The target is a bacterial VOC domain-containing protein. Its binding site is a face of beta strands bordered by loops, with a mix of aromatic and charged side chains.

Target sequence: MKIKGIVWLGTRTDRFEQMTDFCRDLLGLSQRLLEPGFAVFDLPNGDVLEVFGPQQSVNAFMDHPVAGFLVDDIAAARCEMEAKGIEFIVPIHGDFDDYRWTHFRAPDGFVYELTYSTSHPAIAE

Starting nanobody (VHH) sequence: QVQLVESGGGLVQAGGSLRLSCAASRSNIRRYRMGWYRQAPGKQRELVADISRAGRTKYADSVKGRFTIARDNAKNTAYLQMNSLKPEDTAVYYCNALVHPRRNIILWGQGTQVTVSS

Numbering is sequential along each chain and follows no antibody scheme. The target's strands present W8, L33, F38, Y99 and W101 alongside R32, E50 and E113, while a loop carries D95, D97 and D98. The nanobody meets this surface mainly through its binding loops, CDR1, CDR2 and CDR3.

Each trial edits the incumbent, the best binder so far, and is compared with it. However plausible, the structures and binding effects described here are predictions, not measurements.

## Trial 1: R56Y

Binder R56, in CDR2, only grazes target D97. With tyrosine in its place, the design is predicted to bind about as well, and the incumbent stays. Y56 makes no lasting contact, which suggests that neither side chain contributes much here.

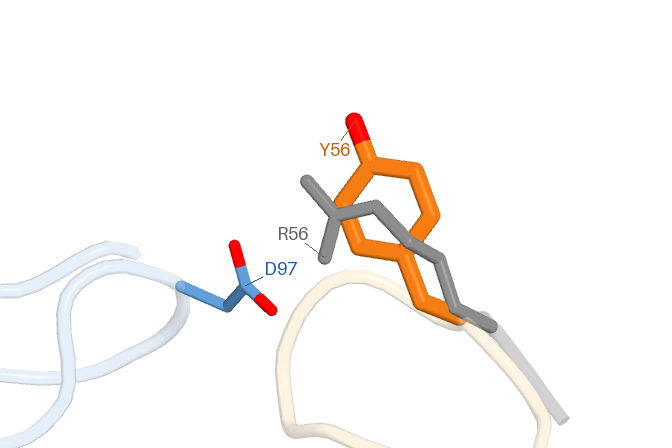
R56Y beside target D97, with the old side chain gray, the new one orange and the target blue. Dashes in these pictures mark polar contacts in a single prediction; the text follows the consensus of the predictions, so the two can differ.

## Trial 2: R33F+R103H

Binder R33, in CDR1, forms salt bridges with target D95 and D98. R103, in CDR3, rests against target F38 and V58 and hydrogen-bonds to Q56. The variant is predicted to bind worse and is dropped. Its placement on the target is uncertain, and neither edit can be blamed individually.

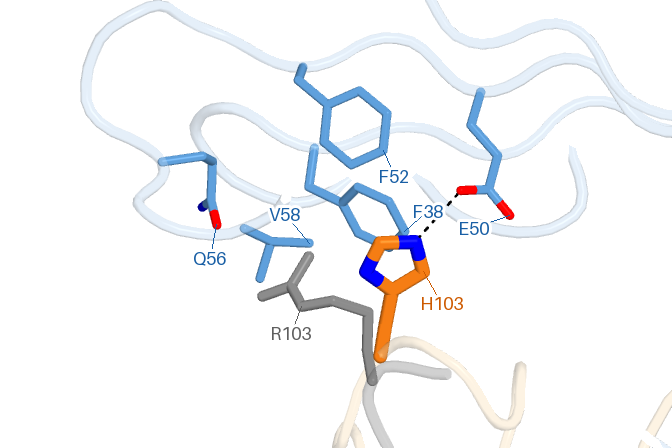
R103H with target F38, E50, F52, Q56 and V58.

## Trial 3: H100Y+R102F

In CDR3, H100 touches target L33 and F38 and hydrogen-bonds to E50. Binder R102 lies against target W8, Y99 and W101, with a hydrogen bond to Y99 and a salt bridge to E113. Predicted binding is weaker, so the incumbent stands. No reliable pose emerges. Phenylalanine cannot reproduce arginine's polar bonds, though the bulkier tyrosine may also be responsible.

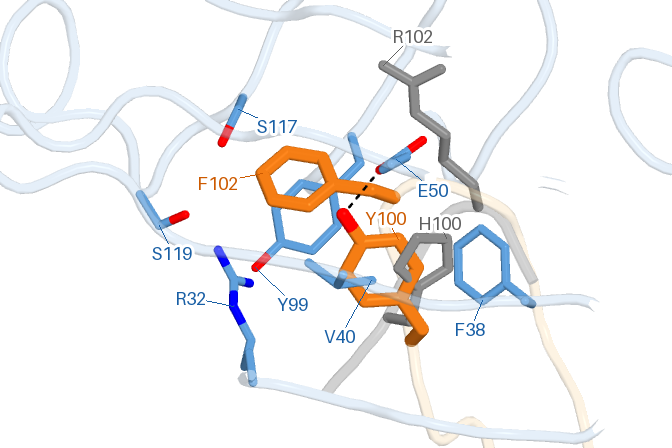
H100Y+R102F with target residues including F38, E50 and Y99.

## Trial 4: I105L

I105, in CDR3, sits against target L33 and F38. The leucine variant is predicted to bind more weakly and is set aside. Its contacts cannot be assigned reliably. Because leucine has the same size but branches differently, this hydrophobic patch may be sensitive to shape.

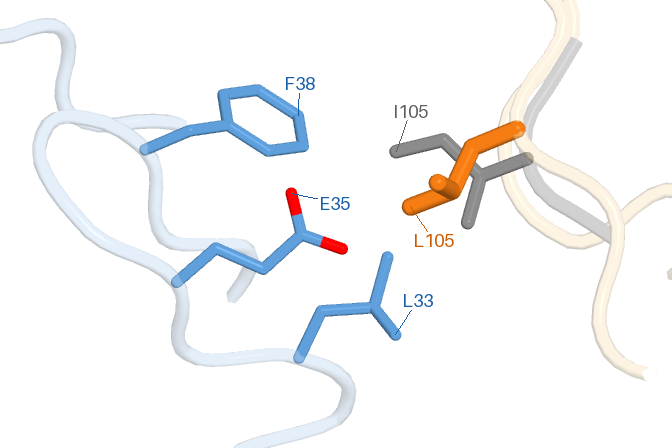
I105L with target L33, E35 and F38.

## Trial 5: P101G

P101, in CDR3, leans on target Y99. Glycine here gives a design predicted to bind worse, so proline stays. The variant has no dependable pose. Removing the ring probably costs both a packing surface and a restraint on the loop's shape.

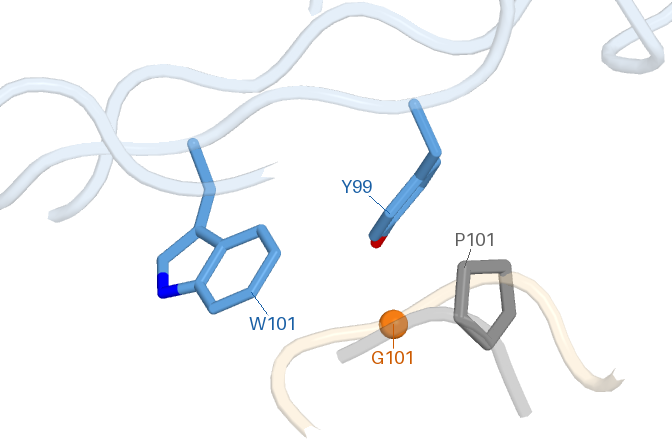
P101G laid onto the earlier design's pose, with target Y99 and W101.

## Trial 6: R33Y

This edit replaces binder R33, the salt-bridge partner of target D95 and D98. Predicted binding is essentially unchanged, and the edit is not kept. Y33 finds no stable partner, so the salt bridges seem to add little, perhaps because water competes for these charges. An aromatic ring is evidently tolerable here, which cautions against blaming trial 2 on R33F.

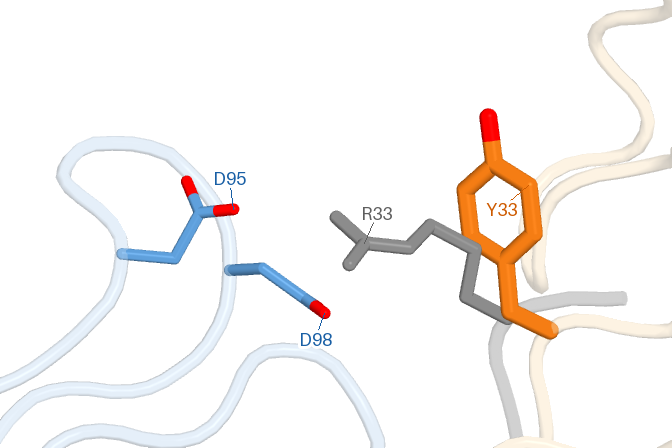
R33Y with target D95 and D98.

## Trial 7: R33K+R102H

Binder R33 pairs with target D95 and D98, while binder R102 meets target W8, Y99, W101 and E113. The variant is predicted to bind far worse and is discarded. Its binding geometry is unresolved. Since position 33 tolerates even tyrosine, suspicion falls on H102, which is shorter than arginine and usually uncharged, although that edit is not isolated.

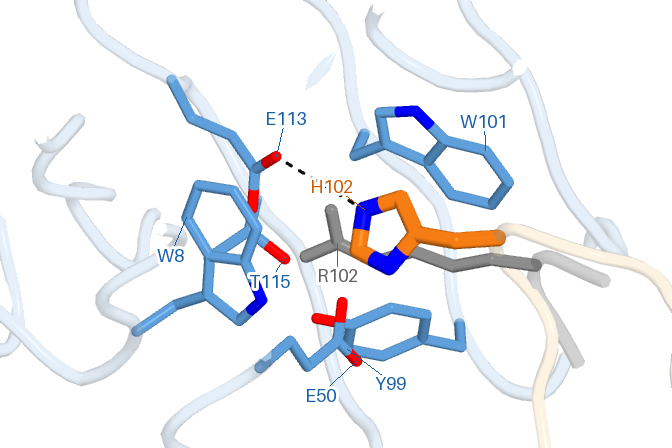
R102H with target W8, E50, Y99, W101, E113 and T115.

## Trial 8: V99P+R102T

V99, in CDR3, touches target L33 and hydrogen-bonds through its backbone to target R32. Binder R102 links the target's aromatic cluster to E113. Together these edits give far weaker predicted binding, and neither is kept. No trustworthy pose is available, but proline may distort the backbone, and threonine lacks arginine's reach and charge.

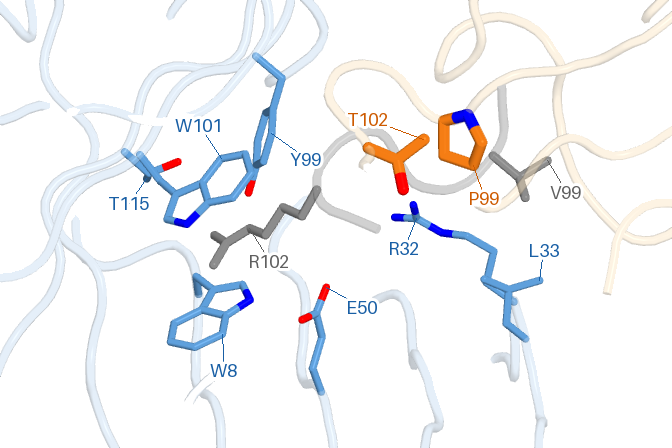
V99P+R102T laid onto the earlier design's pose, with target residues including W8, R32, L33, Y99 and W101.

## Trial 9: R53F+A54E

In CDR2, R53 lies against target D98 and S119, hydrogen-bonding to T118, S119 and the D98 backbone. Its neighbor A54 has no persistent contact. The variant is predicted to bind better and becomes the incumbent.

F53 rests on target T118 and S119, and E54 hydrogen-bonds to T118. Elsewhere, binder L98 gains contact with target F96. The pair may divide arginine's packing and bonding roles between them, but their separate contributions are unknown.

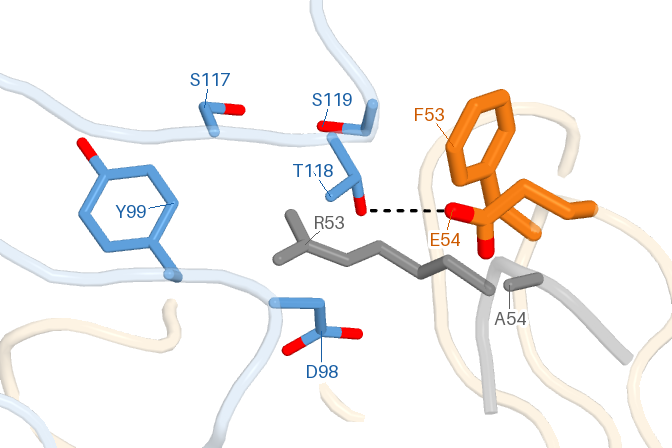
R53F+A54E with target D98, Y99, S117, T118 and S119.

## Trial 10: R56K

In the new incumbent, binder R56 has no regular partner on the target. Lysine is predicted to bind about equally well, so arginine remains. K56 is likewise unengaged, which probably explains the indifference.

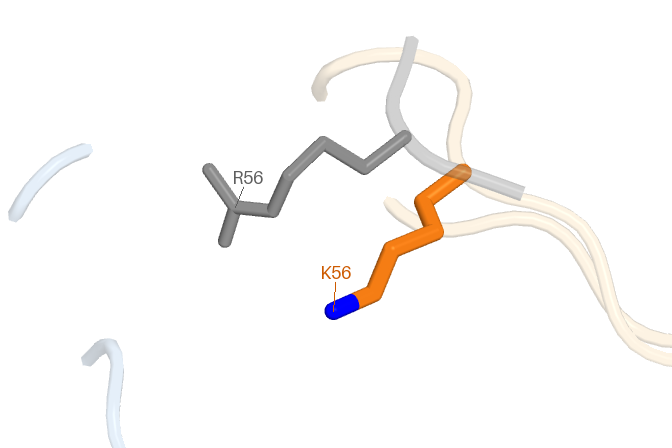
R56K, with no target residue close enough to be drawn.

## Trial 11: R31S+H100S

R31, in CDR1, touches target S119 and hydrogen-bonds to the G46 backbone, close to the positive charge of target R32. Binder H100 contacts target L33, F38 and V40 and hydrogen-bonds to E50. With both serines, the design is predicted to bind more tightly and takes over as incumbent.

S31 only brushes target R32 and S119, while S100 touches F38. Binder Q1, V2 and R30 gain hydrogen bonds to the target's backbone. Less charge repulsion at position 31, less crowding at 100, or both could account for the gain.

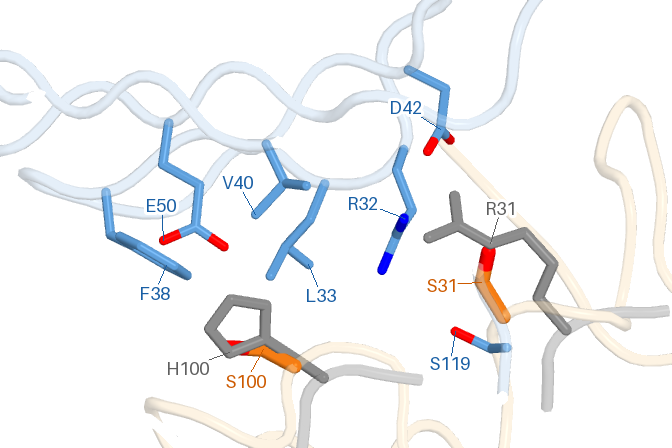
R31S+H100S with target residues including R32, F38, E50 and S119.

## Trial 12: R56K

Binder R56 now forms a salt bridge with target D97. Substituting lysine makes no clear difference to predicted binding, and the incumbent holds. K56 does not maintain the bridge, suggesting that this charge pair is worth little.

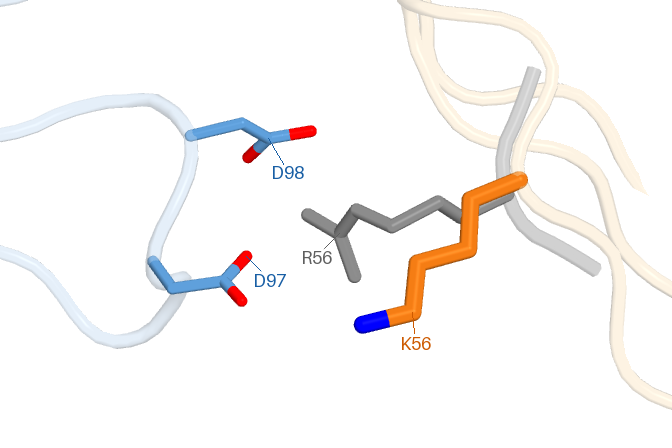
R56K with target D97 and D98.

## Trial 13: F53R+R103V

Binder F53 now touches target D98, Y99 and S119. Binder R103 still contacts target F38 and V58 and hydrogen-bonds to Q56. This combination is predicted to bind worse and is not carried forward.

R53 touches target S119 but brings a positive charge near R32. V103 lies against target F38, Q56 and V58 without the hydrogen bond, and binder V2 loses its hold on R32. Repulsion and lost bonding are both plausible causes.

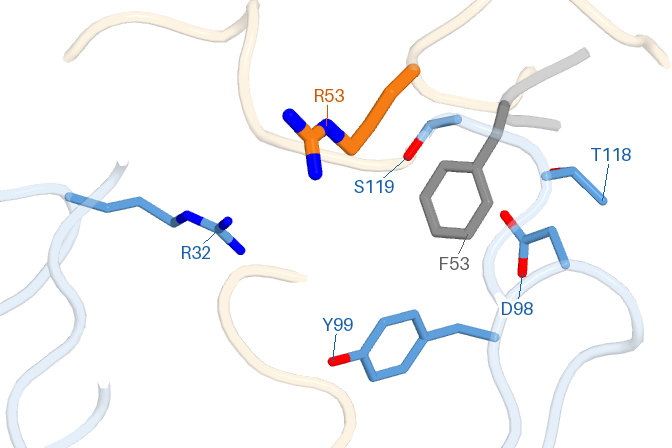
F53R with target R32, D98, Y99, T118 and S119.

## Trial 14: I29V

I29, in CDR1, makes no sustained contact with the target. Shortened to valine, it yields a design predicted to bind better, which becomes the incumbent.

V29 scarcely reaches target R32, so its own contacts do not explain the result. Binder R26 gains hydrogen bonds to the backbone of target Q31 and R32, while binder Q1 and V2 lose theirs to L34 and R32. The smaller side chain may let CDR1 settle differently.

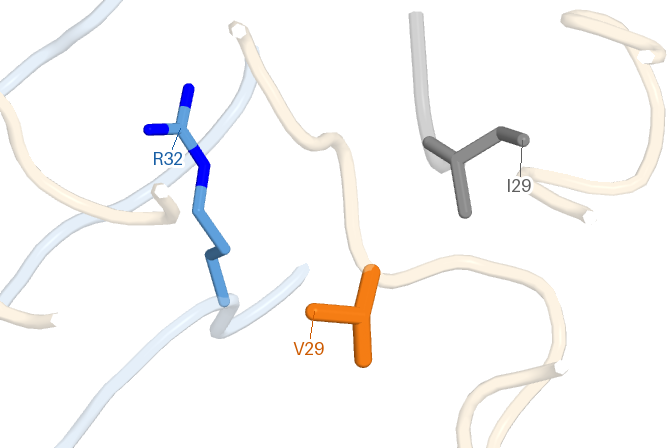
I29V beside target R32, with the old binder laid onto the new pose.

## Trial 15: F53E+S100K

Binder F53 rests on target S119, and binder S100 on target F38. The variant is predicted to bind far more weakly, leaving the incumbent in place.

Both contacts survive, and salt bridges form from E53 to target R32 and from K100 to target E35. However, binder R26 and R30 lose hydrogen bonds to the target's backbone. Accommodating the new side chains may displace CDR1 at a cost that the salt bridges cannot repay.

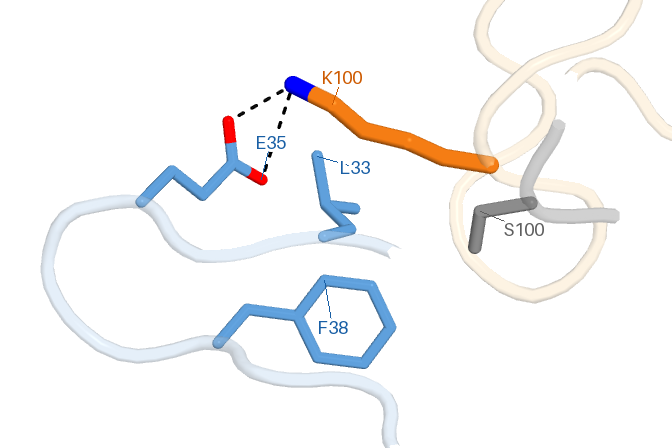
S100K with target L33, E35 and F38.

## Trial 16: F53Y+R103H

Binder F53 contacts target S119, while binder R103 meets target F38, V58 and Q56. The edited design is predicted to bind about as tightly and is not adopted.

Y53 keeps the S119 contact. H103 lies against target F38, F52 and V58 and hydrogen-bonds to E50, perhaps compensating for the lost Q56 bond. R103H is thus tolerated in this setting, so the loss in trial 2 may depend on its partner edit or the earlier sequence.

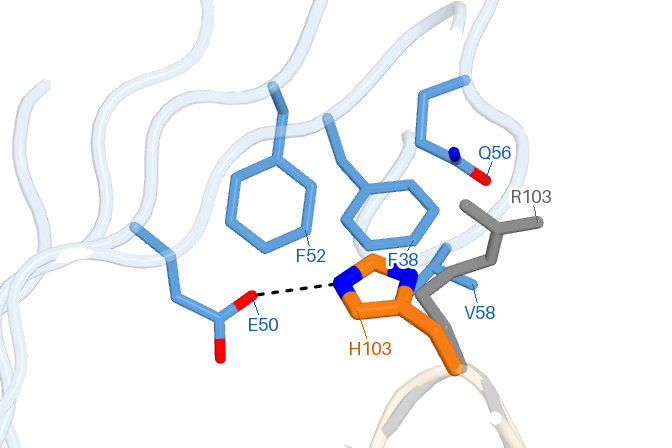
R103H among target F38, E50, F52, Q56 and V58.

## The final design

The best design carries I29V+R31S+R53F+A54E+H100S, from trials 9, 11 and 14. It is predicted to bind far better than the starting nanobody, and its interface is modelled with confidence.

Final sequence: QVQLVESGGGLVQAGGSLRLSCAASRSNVRSYRMGWYRQAPGKQRELVADISFEGRTKYADSVKGRFTIARDNAKNTAYLQMNSLKPEDTAVYYCNALVSPRRNIILWGQGTQVTVSS

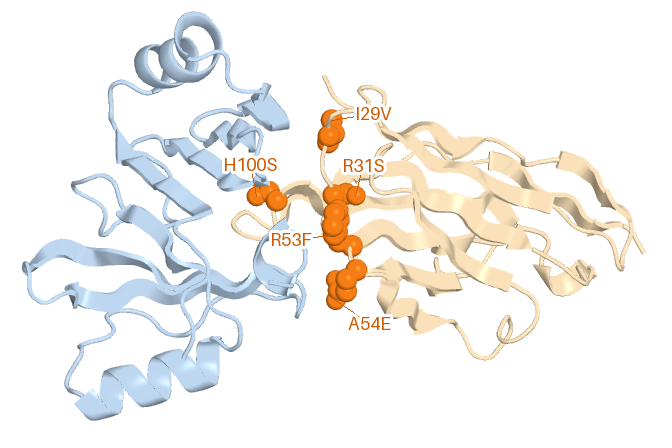
The final complex, with the target pale blue, the binder pale orange and side chains that differ from the start as orange spheres.

## What the target wants from a binder

The predictions favor a CDR3 that fits the target's aromatic strands. Binder R102 lies against W8, Y99 and W101 while pairing with E50 and E113, a setting suited to a long, positive side chain. Every variant replacing it is predicted to bind worse, although each carries another edit. Single edits support a rigid proline at 101 against target Y99 and a beta-branched isoleucine at 105 against L33 and F38. Position 103 appears to suit a residue that both packs and hydrogen-bonds, and binder V99 supplies a backbone bond to target R32.

Around this core, the predictions favor valine at 29, small serines at 31 and 100 as a pair, and an aromatic residue at 53 together with glutamate at 54, facing target T118 and S119. Hydrogen bonds from binder R26 and R30 to the target's backbone seem worth preserving, whereas the salt bridges from positions 33 and 56 appear dispensable.

The predictions argue against reshaping the CDR3 core and, more tentatively, against adding positive charge near target R32, although binder R30 is tolerated there. They also discourage gaining salt bridges at the expense of the surrounding fit.